# Side-chain swaps in an antibody Fv against a Halomonas GNAT acetyltransferase

Target, a Halomonas acetyltransferase (GNAT) family protein, its residues unprefixed below: MRDDLRELIRREGHRTGEELIQGVSMDAYLDKVLSLGEALVYLQGDRLGGALLGYCNAPDSGLAYVSLLIVAEDTRGQGIGGTLLEAFIWRSVYRGFSRVQLEVQASNHTAVSLYNKHGFFRIGENESRVLMQRNLPGRHLRS

Starting Fv, with heavy (H:) and light (L:) chains each numbered sequentially: VH: EVKLLESGPGLVQPSQTLSLTCTVSGFSLTLYDVSWVRQPPGKGLEWIAAILKKGFKSYNSALKSRLSINRDTSKSQVFLKMNSLQTEDTAIYFCTRLVGTDYIDYWGPGTMVTVSS VL: DIQMTQSPPSLSASLGDKVTITCQASQDILTDAAWYQQKPGKAPRQLIRYASILELGTPSRFSGSGSGRDFSFSISNVASEDIASYYCLQYNYLYTFGAGTKLEIK

The two are predicted to dock like this:
Amino acid sequence: MRDDLRELIRREGHRTGEELIQGVSMDAYLDKVLSLGEALVYLQGDRLGGALLGYCNAPDSGLAYVSLLIVAEDTRGQGIGGTLLEAFIWRSVYRGFSRVQLEVQASNHTAVSLYNKHGFFRIGENESRVLMQRNLPGRHLRS
Amino acid sequence: EVKLLESGPGLVQPSQTLSLTCTVSGFSLTLYDVSWVRQPPGKGLEWIAAILKKGFKSYNSALKSRLSINRDTSKSQVFLKMNSLQTEDTAIYFCTRLVGTDYIDYWGPGTMVTVSS
Amino acid sequence: DIQMTQSPPSLSASLGDKVTITCQASQDILTDAAWYQQKPGKAPRQLIRYASILELGTPSRFSGSGSGRDFSFSISNVASEDIASYYCLQYNYLYTFGAGTKLEIK
């Protein structure tokens, strides 16, 4: 798992020219998300074809967070990104979370379009990045 | 304990830029979102901008081209700029605290801004 | 953008009356509505959040209800201290206030 995730992140970051992990080392990132967060994966044969890394472990805040959604180039066109995203949303609803947030480059029109399709809307911007949020059922149960 | 306090120029001329400061105490800007709401004399409330605890900014779409919101978390200050002022921008400007991206739970007392030649 | 249509724009009530104020959202906002009271010369104060949950310190004669697009706010047994303007706020997508309702006592 850990080595497969490292390779997927490294390959897709190199292929797109995008820094997928910022401000920390790859090892520090994976240590945190694998110990405190969630890793939802799609396998294509023995190969990791996609992953969603996120957090739904802070119930007092009611806020779940998608840290990274990544689909390997050779598995694209199968709706895997949407499937992983909806699985994480379902898990967040099941655990009683009221919101899911994520950050994305404003110029990543494919990702923004995917998130819009899955009920996320823009709630703010900071430089080239946008913050998007989906509201979940049960939000009114927070005090 | 939670307090928000607005400060600004009071009187400004049309076409000038408004600069407002909100000084907060009793909470950290890295933990809570802050917004600005204005109220023209005798009229209703209008949300204008927010800056979120992670530094993301959102603006009222009708005013976005004239607005800039910033902060200095070490000084517990939030700043609002509005350029190209007109007389219709005359209002009390309130600094507010948001609970997440949800409702407003605390209001400052507001500061009056008059736009007049 | 979400619009909040608040009515009526003003009310005149006798002491002890029940009054009702409504807000209609231009789209489904779940229960993401709050109600604020503003007395003359003062900042607004939250009375109700999530459409129906009374904020701590809100008298029980205040109530709110609704979900989706239609929201109501009521004051039973209106008292002289209730002279104020009342505003709904949606926070489902950004923030939009209703136009307000001014309550006066006859």

Every structure and outcome here is a computational prediction, with nothing measured in a lab.

## H:F56Q

H:Phe56, in CDR-H2, lies against a patch of target strands formed by Glu103, Gly124, Glu125, Asn126, Arg129, Val130 and Leu131. Next to the running best, still the starting Fv, the H:F56Q variant is predicted to bind far worse. No reliable complex emerges, so the new contacts are unknown. A flexible, polar amide is probably a poor substitute for the ring.

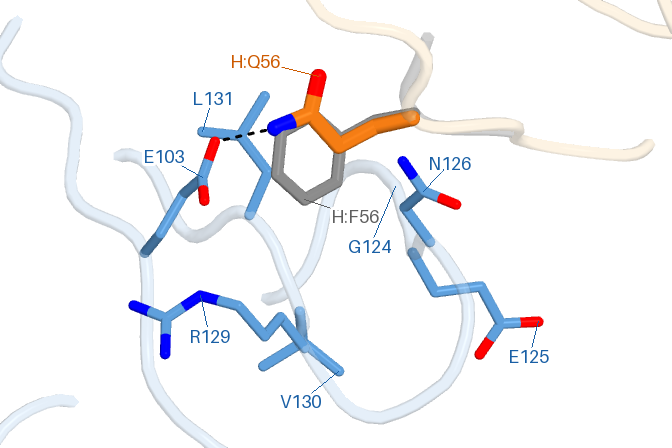
H:F56Q beside target Glu103, Gly124 to Asn126 and Arg129 to Leu131, with the close-ups showing old side chains gray, new ones orange and target residues blue. Only one of the repeated predictions is pictured each time, with dashes for its possible hydrogen bonds; the text goes by what most predictions agree on, which may be fewer bonds.

## H:F56M

Methionine replaces the same ring on the strand patch. With the running best as the baseline, H:F56M lowers predicted affinity. It keeps the phenylalanine's partners except Val130, suggesting that a flexible hydrophobic chain covers this surface less fully than a flat ring.

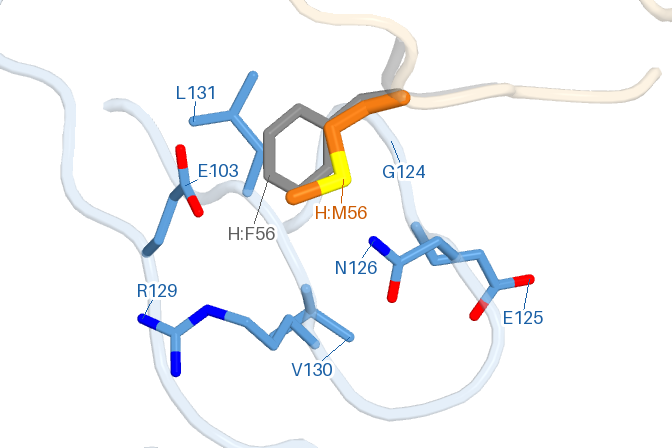
H:F56M with target Glu103, Gly124 to Asn126 and Arg129 to Leu131.

## H:F56V

Here the ring spanning Glu103 and Leu131 gives way to a short, branched side chain. Against the running best, the variant is expected to bind far more weakly. Its placement is too uncertain to read contacts from, but valine likely lacks the reach this patch needs.

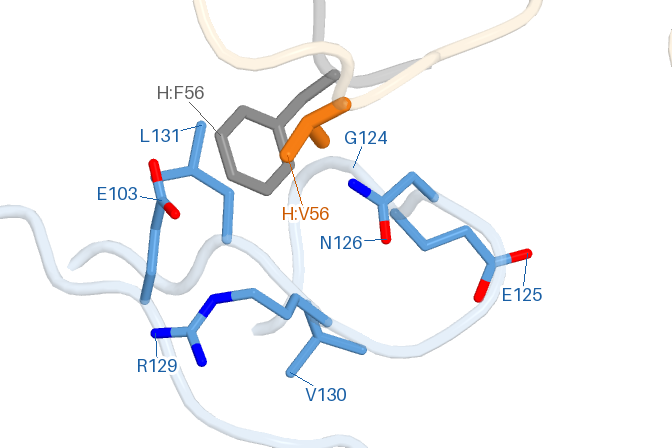
H:F56V with target Glu103, Gly124 to Asn126 and Arg129 to Leu131.

## L:N92Y

L:Asn92, in CDR-L3, makes a backbone hydrogen bond to Asn135. Placed in the running best, L:N92Y shifts predicted binding favorably and is carried forward. Tyrosine keeps that bond while resting against Phe121 and Asn135. The gain plausibly comes from burying more surface, including an aromatic neighbor, without giving up the existing bond.

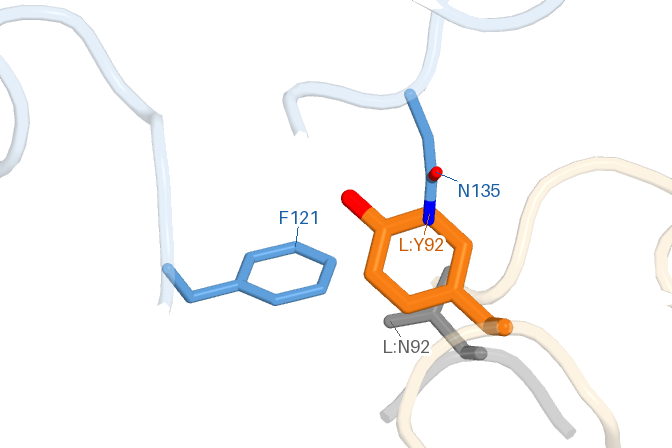
L:N92Y with target Phe121 and Asn135.

## H:T101Q, H:D102G and L:Y93K

In CDR-H3, H:Thr101 contacts Ile123 and hydrogen-bonds to Gln133, while H:Asp102 now pairs with Arg99. L:Tyr93 leans on Phe121. The three swaps give a predicted affinity gain and join the running best.

H:Gln101 makes a backbone hydrogen bond to Arg99, which H:Gly102 only grazes. L:Lys93 still meets Phe121, and H:Ser58 gains a hydrogen bond to the Ile123 backbone. The lost salt bridge is evidently dispensable, perhaps because glycine lets the loop settle differently, though no swap can be credited alone.

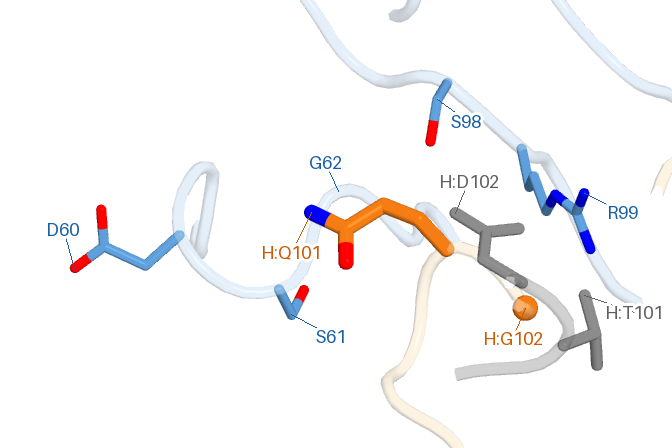
H:T101Q and H:D102G, with the old binder overlaid on the new pose, near target Asp60 to Gly62, Ser98 and Arg99.

## H:G102N, L:D32E, L:S52L and L:K93T

H:Gly102 skims Arg99, while L:Asp32, in CDR-L1, forms a salt bridge with it and hydrogen-bonds to Asn135. L:Ser52 has no lasting contact, and L:Lys93 touches Phe121. Next to the running best, this variant is predicted to bind worse.

H:Asn102 adds a hydrogen bond to Arg99, L:Leu52 brushes Leu141, and L:Glu32 and L:Thr93 keep their predecessors' partners. Nothing in these contacts accounts for the decline.

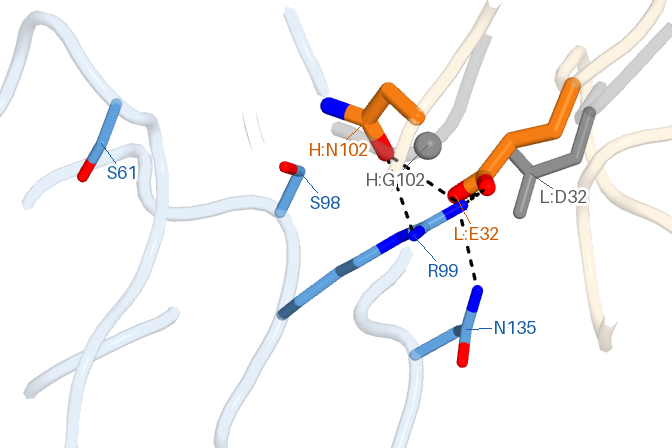
L:D32E and H:G102N with target Ser61, Ser98, Arg99 and Asn135.

## H:V99S, H:G100K, L:T31S and L:D32F

H:Val99 has no stable contact, and H:Gly100 lightly touches Ser61 and Arg99. L:Thr31 rests on Leu141, and L:Asp32 bonds to Arg99 and Asn135. Relative to the running best, the swaps raise predicted affinity, and all four are kept.

L:Phe32 lies against Ser98, Arg99 and Asn135. H:Lys100 contacts Ser61 and makes a backbone hydrogen bond to Arg99, while neither new serine engages the target. H:Gln101 switches to the Asp60 backbone, and the bonds from H:Ser58 to Ile123 and L:Tyr91 to Arg99 disappear. Arginine offers a flat group and a hydrocarbon stem as well as a charge, so a ring may suit it, although the group shares the credit.

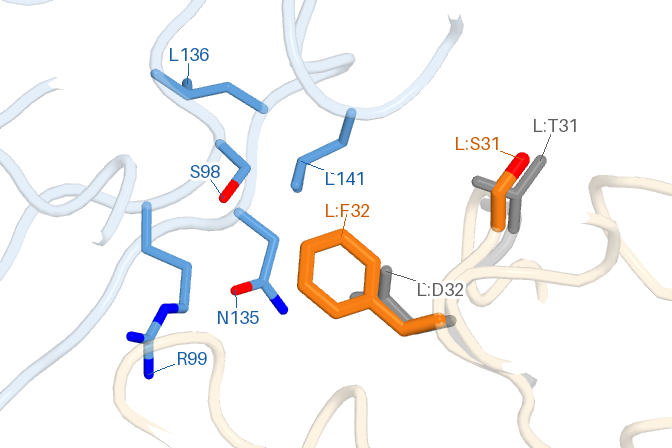
L:D32F and L:T31S with target Ser98, Arg99, Asn135, Leu136 and Leu141.

## H:K100Y, H:Q101S and L:Y92N

H:Lys100 engages Ser61 and Arg99, H:Gln101 bonds to the Asp60 backbone, and L:Tyr92 covers Phe121 and Asn135. Compared with the running best, the variant is modelled as binding far more weakly.

H:Tyr100 preserves the lysine's contacts, but H:Ser101 loses the Asp60 bond. L:Asn92 gains a second hydrogen bond to Asn135 and gives up the packing. Undoing the earlier L:N92Y gain probably contributes, and the shorter H:Ser101 may too.

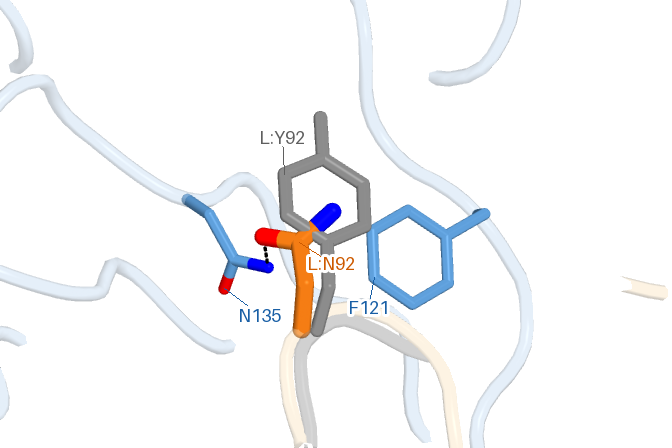
L:Y92N with target Phe121 and Asn135.

## H:K57A, L:L30V and L:F32E

H:Lys57 pairs backbone to backbone with Glu125. L:Leu30 contacts Asn135 and Leu136, and L:Phe32 covers Ser98, Arg99 and Asn135. Placed in the running best, these swaps shift predicted binding sharply for the worse.

H:Ala57 keeps the backbone bond, but L:Val30 loses contact, L:Glu32 turns to a salt bridge with Arg139, and L:Tyr92 leaves Phe121. H:Leu52 and H:Ser58 pick up Ile123, which apparently cannot offset the lost light-chain packing.

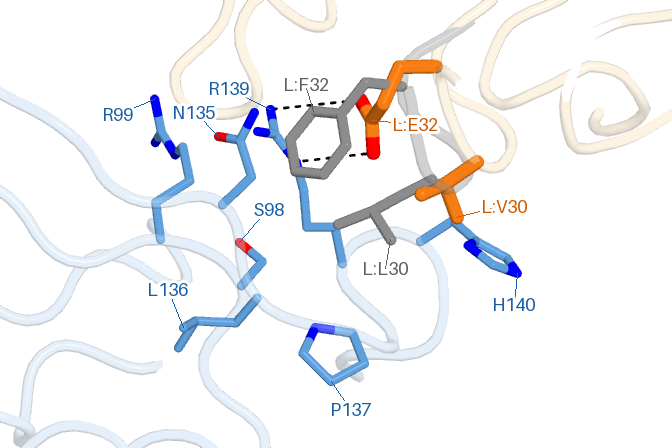
L:F32E and L:L30V with target Ser98, Arg99, Asn135 to Pro137, Arg139 and His140.

## H:K53Y, H:F56Y, H:K100R and L:L30M

H:Lys53 grazes Leu63, H:Phe56 covers the strand patch, H:Lys100 meets Ser61 and Arg99, and L:Leu30 meets Asn135 and Leu136. The combination brings a predicted affinity loss.

H:Tyr56 retains the whole patch and hydrogen-bonds to Glu103, H:Tyr53 settles on Leu63, and L:Met30 reaches Pro137 too. However, H:Arg100 leaves Ser61, H:Gln101 loses Asp60, and L:Phe32 slips off Ser98 and Arg99. Those losses may outweigh the additions, so tyrosine at H:56 cannot be judged separately.

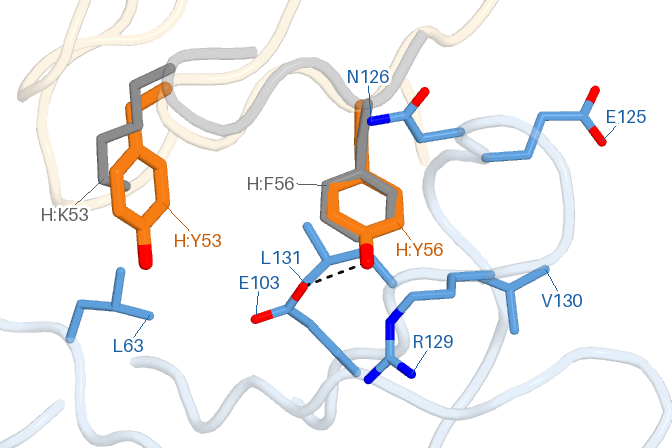
H:F56Y and H:K53Y with target Leu63, Glu103, Glu125, Asn126 and Arg129 to Leu131.

## H:G55P

H:Gly55 sits at the edge of the strand patch, just brushing Glu125 and Asn126. Next to the running best, H:G55P is predicted to bind about equally well, and it is not adopted. Proline is just as peripheral, and new contacts from H:Lys54 to Glu103 and L:Tyr50 to His140 bring no clear benefit. The loop seems to tolerate a stiffer residue here.

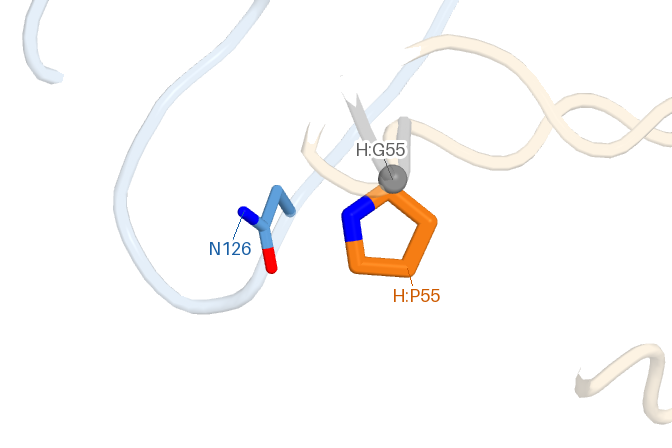
H:G55P with target Asn126.

## H:F56W, H:K57G, L:F32S and L:L94F

H:Phe56 and H:Lys57 hold the strands around Glu125, L:Phe32 covers Ser98, Arg99 and Asn135, and L:Leu94 rests on Ile123. Taking the running best as the baseline, these swaps greatly lower predicted affinity.

H:Gly57 keeps the backbone bond and L:Phe94 adds Arg122. But H:Trp56 misses Arg129 and Val130, L:Ser32 disengages, and H:Lys54 loses its salt bridge to Glu103. An oversized ring at one site and a missing ring at the other could both contribute.

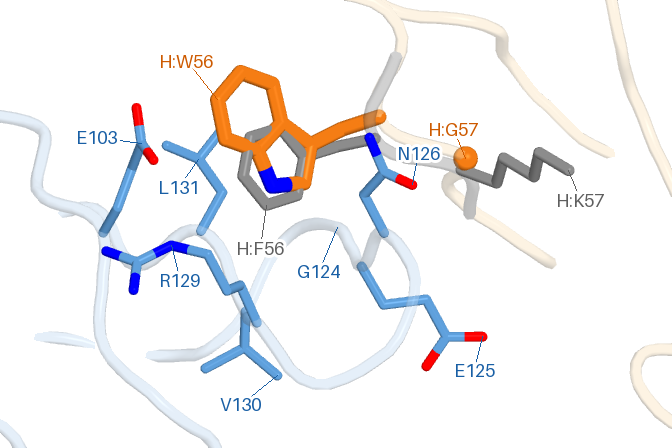
H:F56W and H:K57G with target Glu103, Gly124 to Asn126 and Arg129 to Leu131.

## H:F56V, H:K100F, H:G102V and L:Y92F

The outgoing residues are H:Phe56 on the strand patch, H:Lys100 at Ser61 and Arg99, H:Gly102 near Arg99, and L:Tyr92 on Phe121 and Asn135. Versus the running best, the variant is expected to bind far more weakly.

The Fv shifts position, and H:Val56 reaches only Gly124 and Leu131. H:Phe100 keeps just Ser61, L:Phe92 keeps just its backbone bond, and H:Val102 contacts Arg99 and Asn135. The bonds from H:Lys54, H:Lys57 and H:Gln101 to Glu103, Glu125 and Asp60 break. Arg99 gains a salt bridge from H:Asp33 but also a like-charged neighbor, H:Lys53. Given its earlier result alone, H:F56V is the leading suspect.

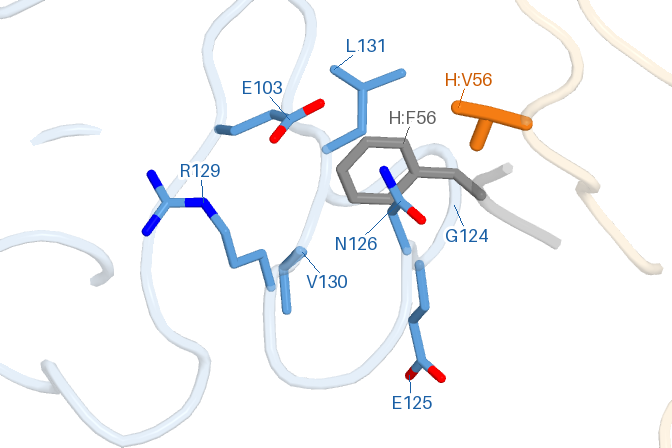
H:F56V with target Glu103, Gly124 to Asn126 and Arg129 to Leu131.

## H:G55S, H:Q101Y, L:F32Y and L:Y50Q

H:Gly55 skims Glu125 and Asn126, H:Gln101 bonds to Asp60, and L:Phe32 covers Ser98, Arg99 and Asn135. L:Tyr50, in CDR-L2, bonds to the Gly138 backbone and touches Leu141. In the running best, these swaps leave predicted binding roughly where it was and are not kept.

H:Ser55 stays peripheral. H:Tyr101 retains the Asp60 bond and spreads over Ser61, Gly62, Ser98, His140 and Leu141. L:Tyr32 hydrogen-bonds to the Ser98 and Leu136 backbones, and L:Gln50 to those of Gly138 and His140, while H:Lys100 leaves Ser61. The broader contact yields no clear gain, perhaps because these polar groups must first shed water.

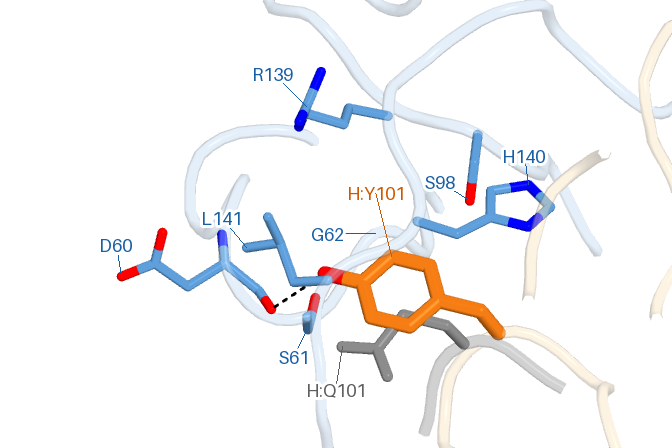
H:Q101Y with target Asp60 to Gly62, Ser98 and Arg139 to Leu141.

## H:G55L, H:F56N and L:Y92I

H:Gly55 borders the strand patch, H:Phe56 covers it, and L:Tyr92 lies on Phe121 and Asn135. The variant shows a large predicted affinity loss, with no dependable pose to inspect. Removing both rings is a likely cause, though the effect of H:Leu55 cannot be separated out.

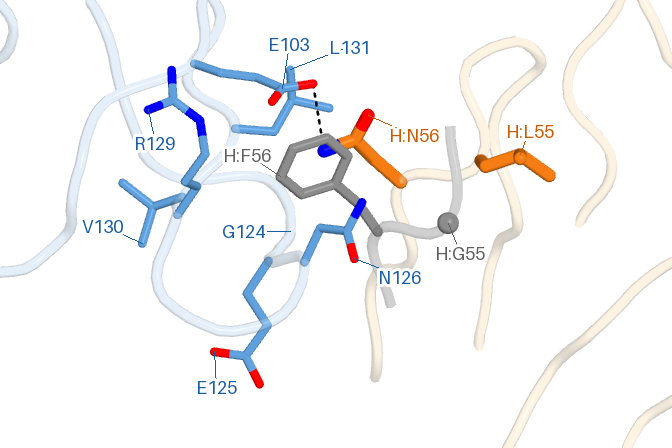
H:F56N and H:G55L with target Glu103, Gly124 to Asn126 and Arg129 to Leu131.

## The best design

The best design carries H:V99S, H:G100K, H:T101Q, H:D102G, L:T31S, L:D32F, L:N92Y and L:Y93K. Its interface is confidently modelled, and it is predicted to bind far better than the starting Fv.

Final sequence: VH: EVKLLESGPGLVQPSQTLSLTCTVSGFSLTLYDVSWVRQPPGKGLEWIAAILKKGFKSYNSALKSRLSINRDTSKSQVFLKMNSLQTEDTAIYFCTRLSKQGYIDYWGPGTMVTVSS VL: DIQMTQSPPSLSASLGDKVTITCQASQDILSFAAWYQQKPGKAPRQLIRYASILELGTPSRFSGSGSGRDFSFSISNVASEDIASYYCLQYYKLYTFGAGTKLEIK

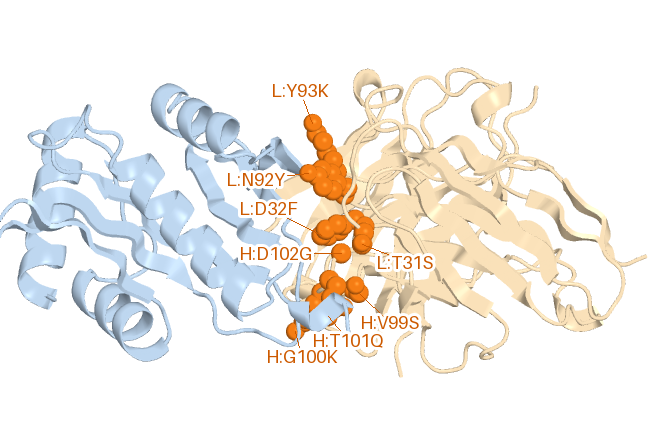
The whole final complex, with the target pale blue, the binder pale orange and side chains that differ from the start as orange spheres.

## What this target wants

The predictions favor phenylalanine at H:56, spread over the strands from Glu103 to Leu131. Around it, H:Lys54 and framework H:Lys64 form salt bridges with Glu103 and Glu125, and the H:57 backbone pairs with Glu125. Tyrosine is favored at L:92, against Phe121 and Asn135, and is the only gain traced to a single swap.

Grouped swaps give less certain support for phenylalanine or tyrosine at L:32, leucine at L:30, and a CDR-H3 that reaches Asp60, Ser61 and Arg99 through H:Lys100 and H:Gln101. H:55 appears to accept proline or serine as well as glycine.

The predictions argue against non-aromatic residues at H:56 and against surrendering the light-chain packing around Phe121 and Asn135. An added hydrogen bond or salt bridge is not enough by itself, since several variants gain one and still lose predicted affinity.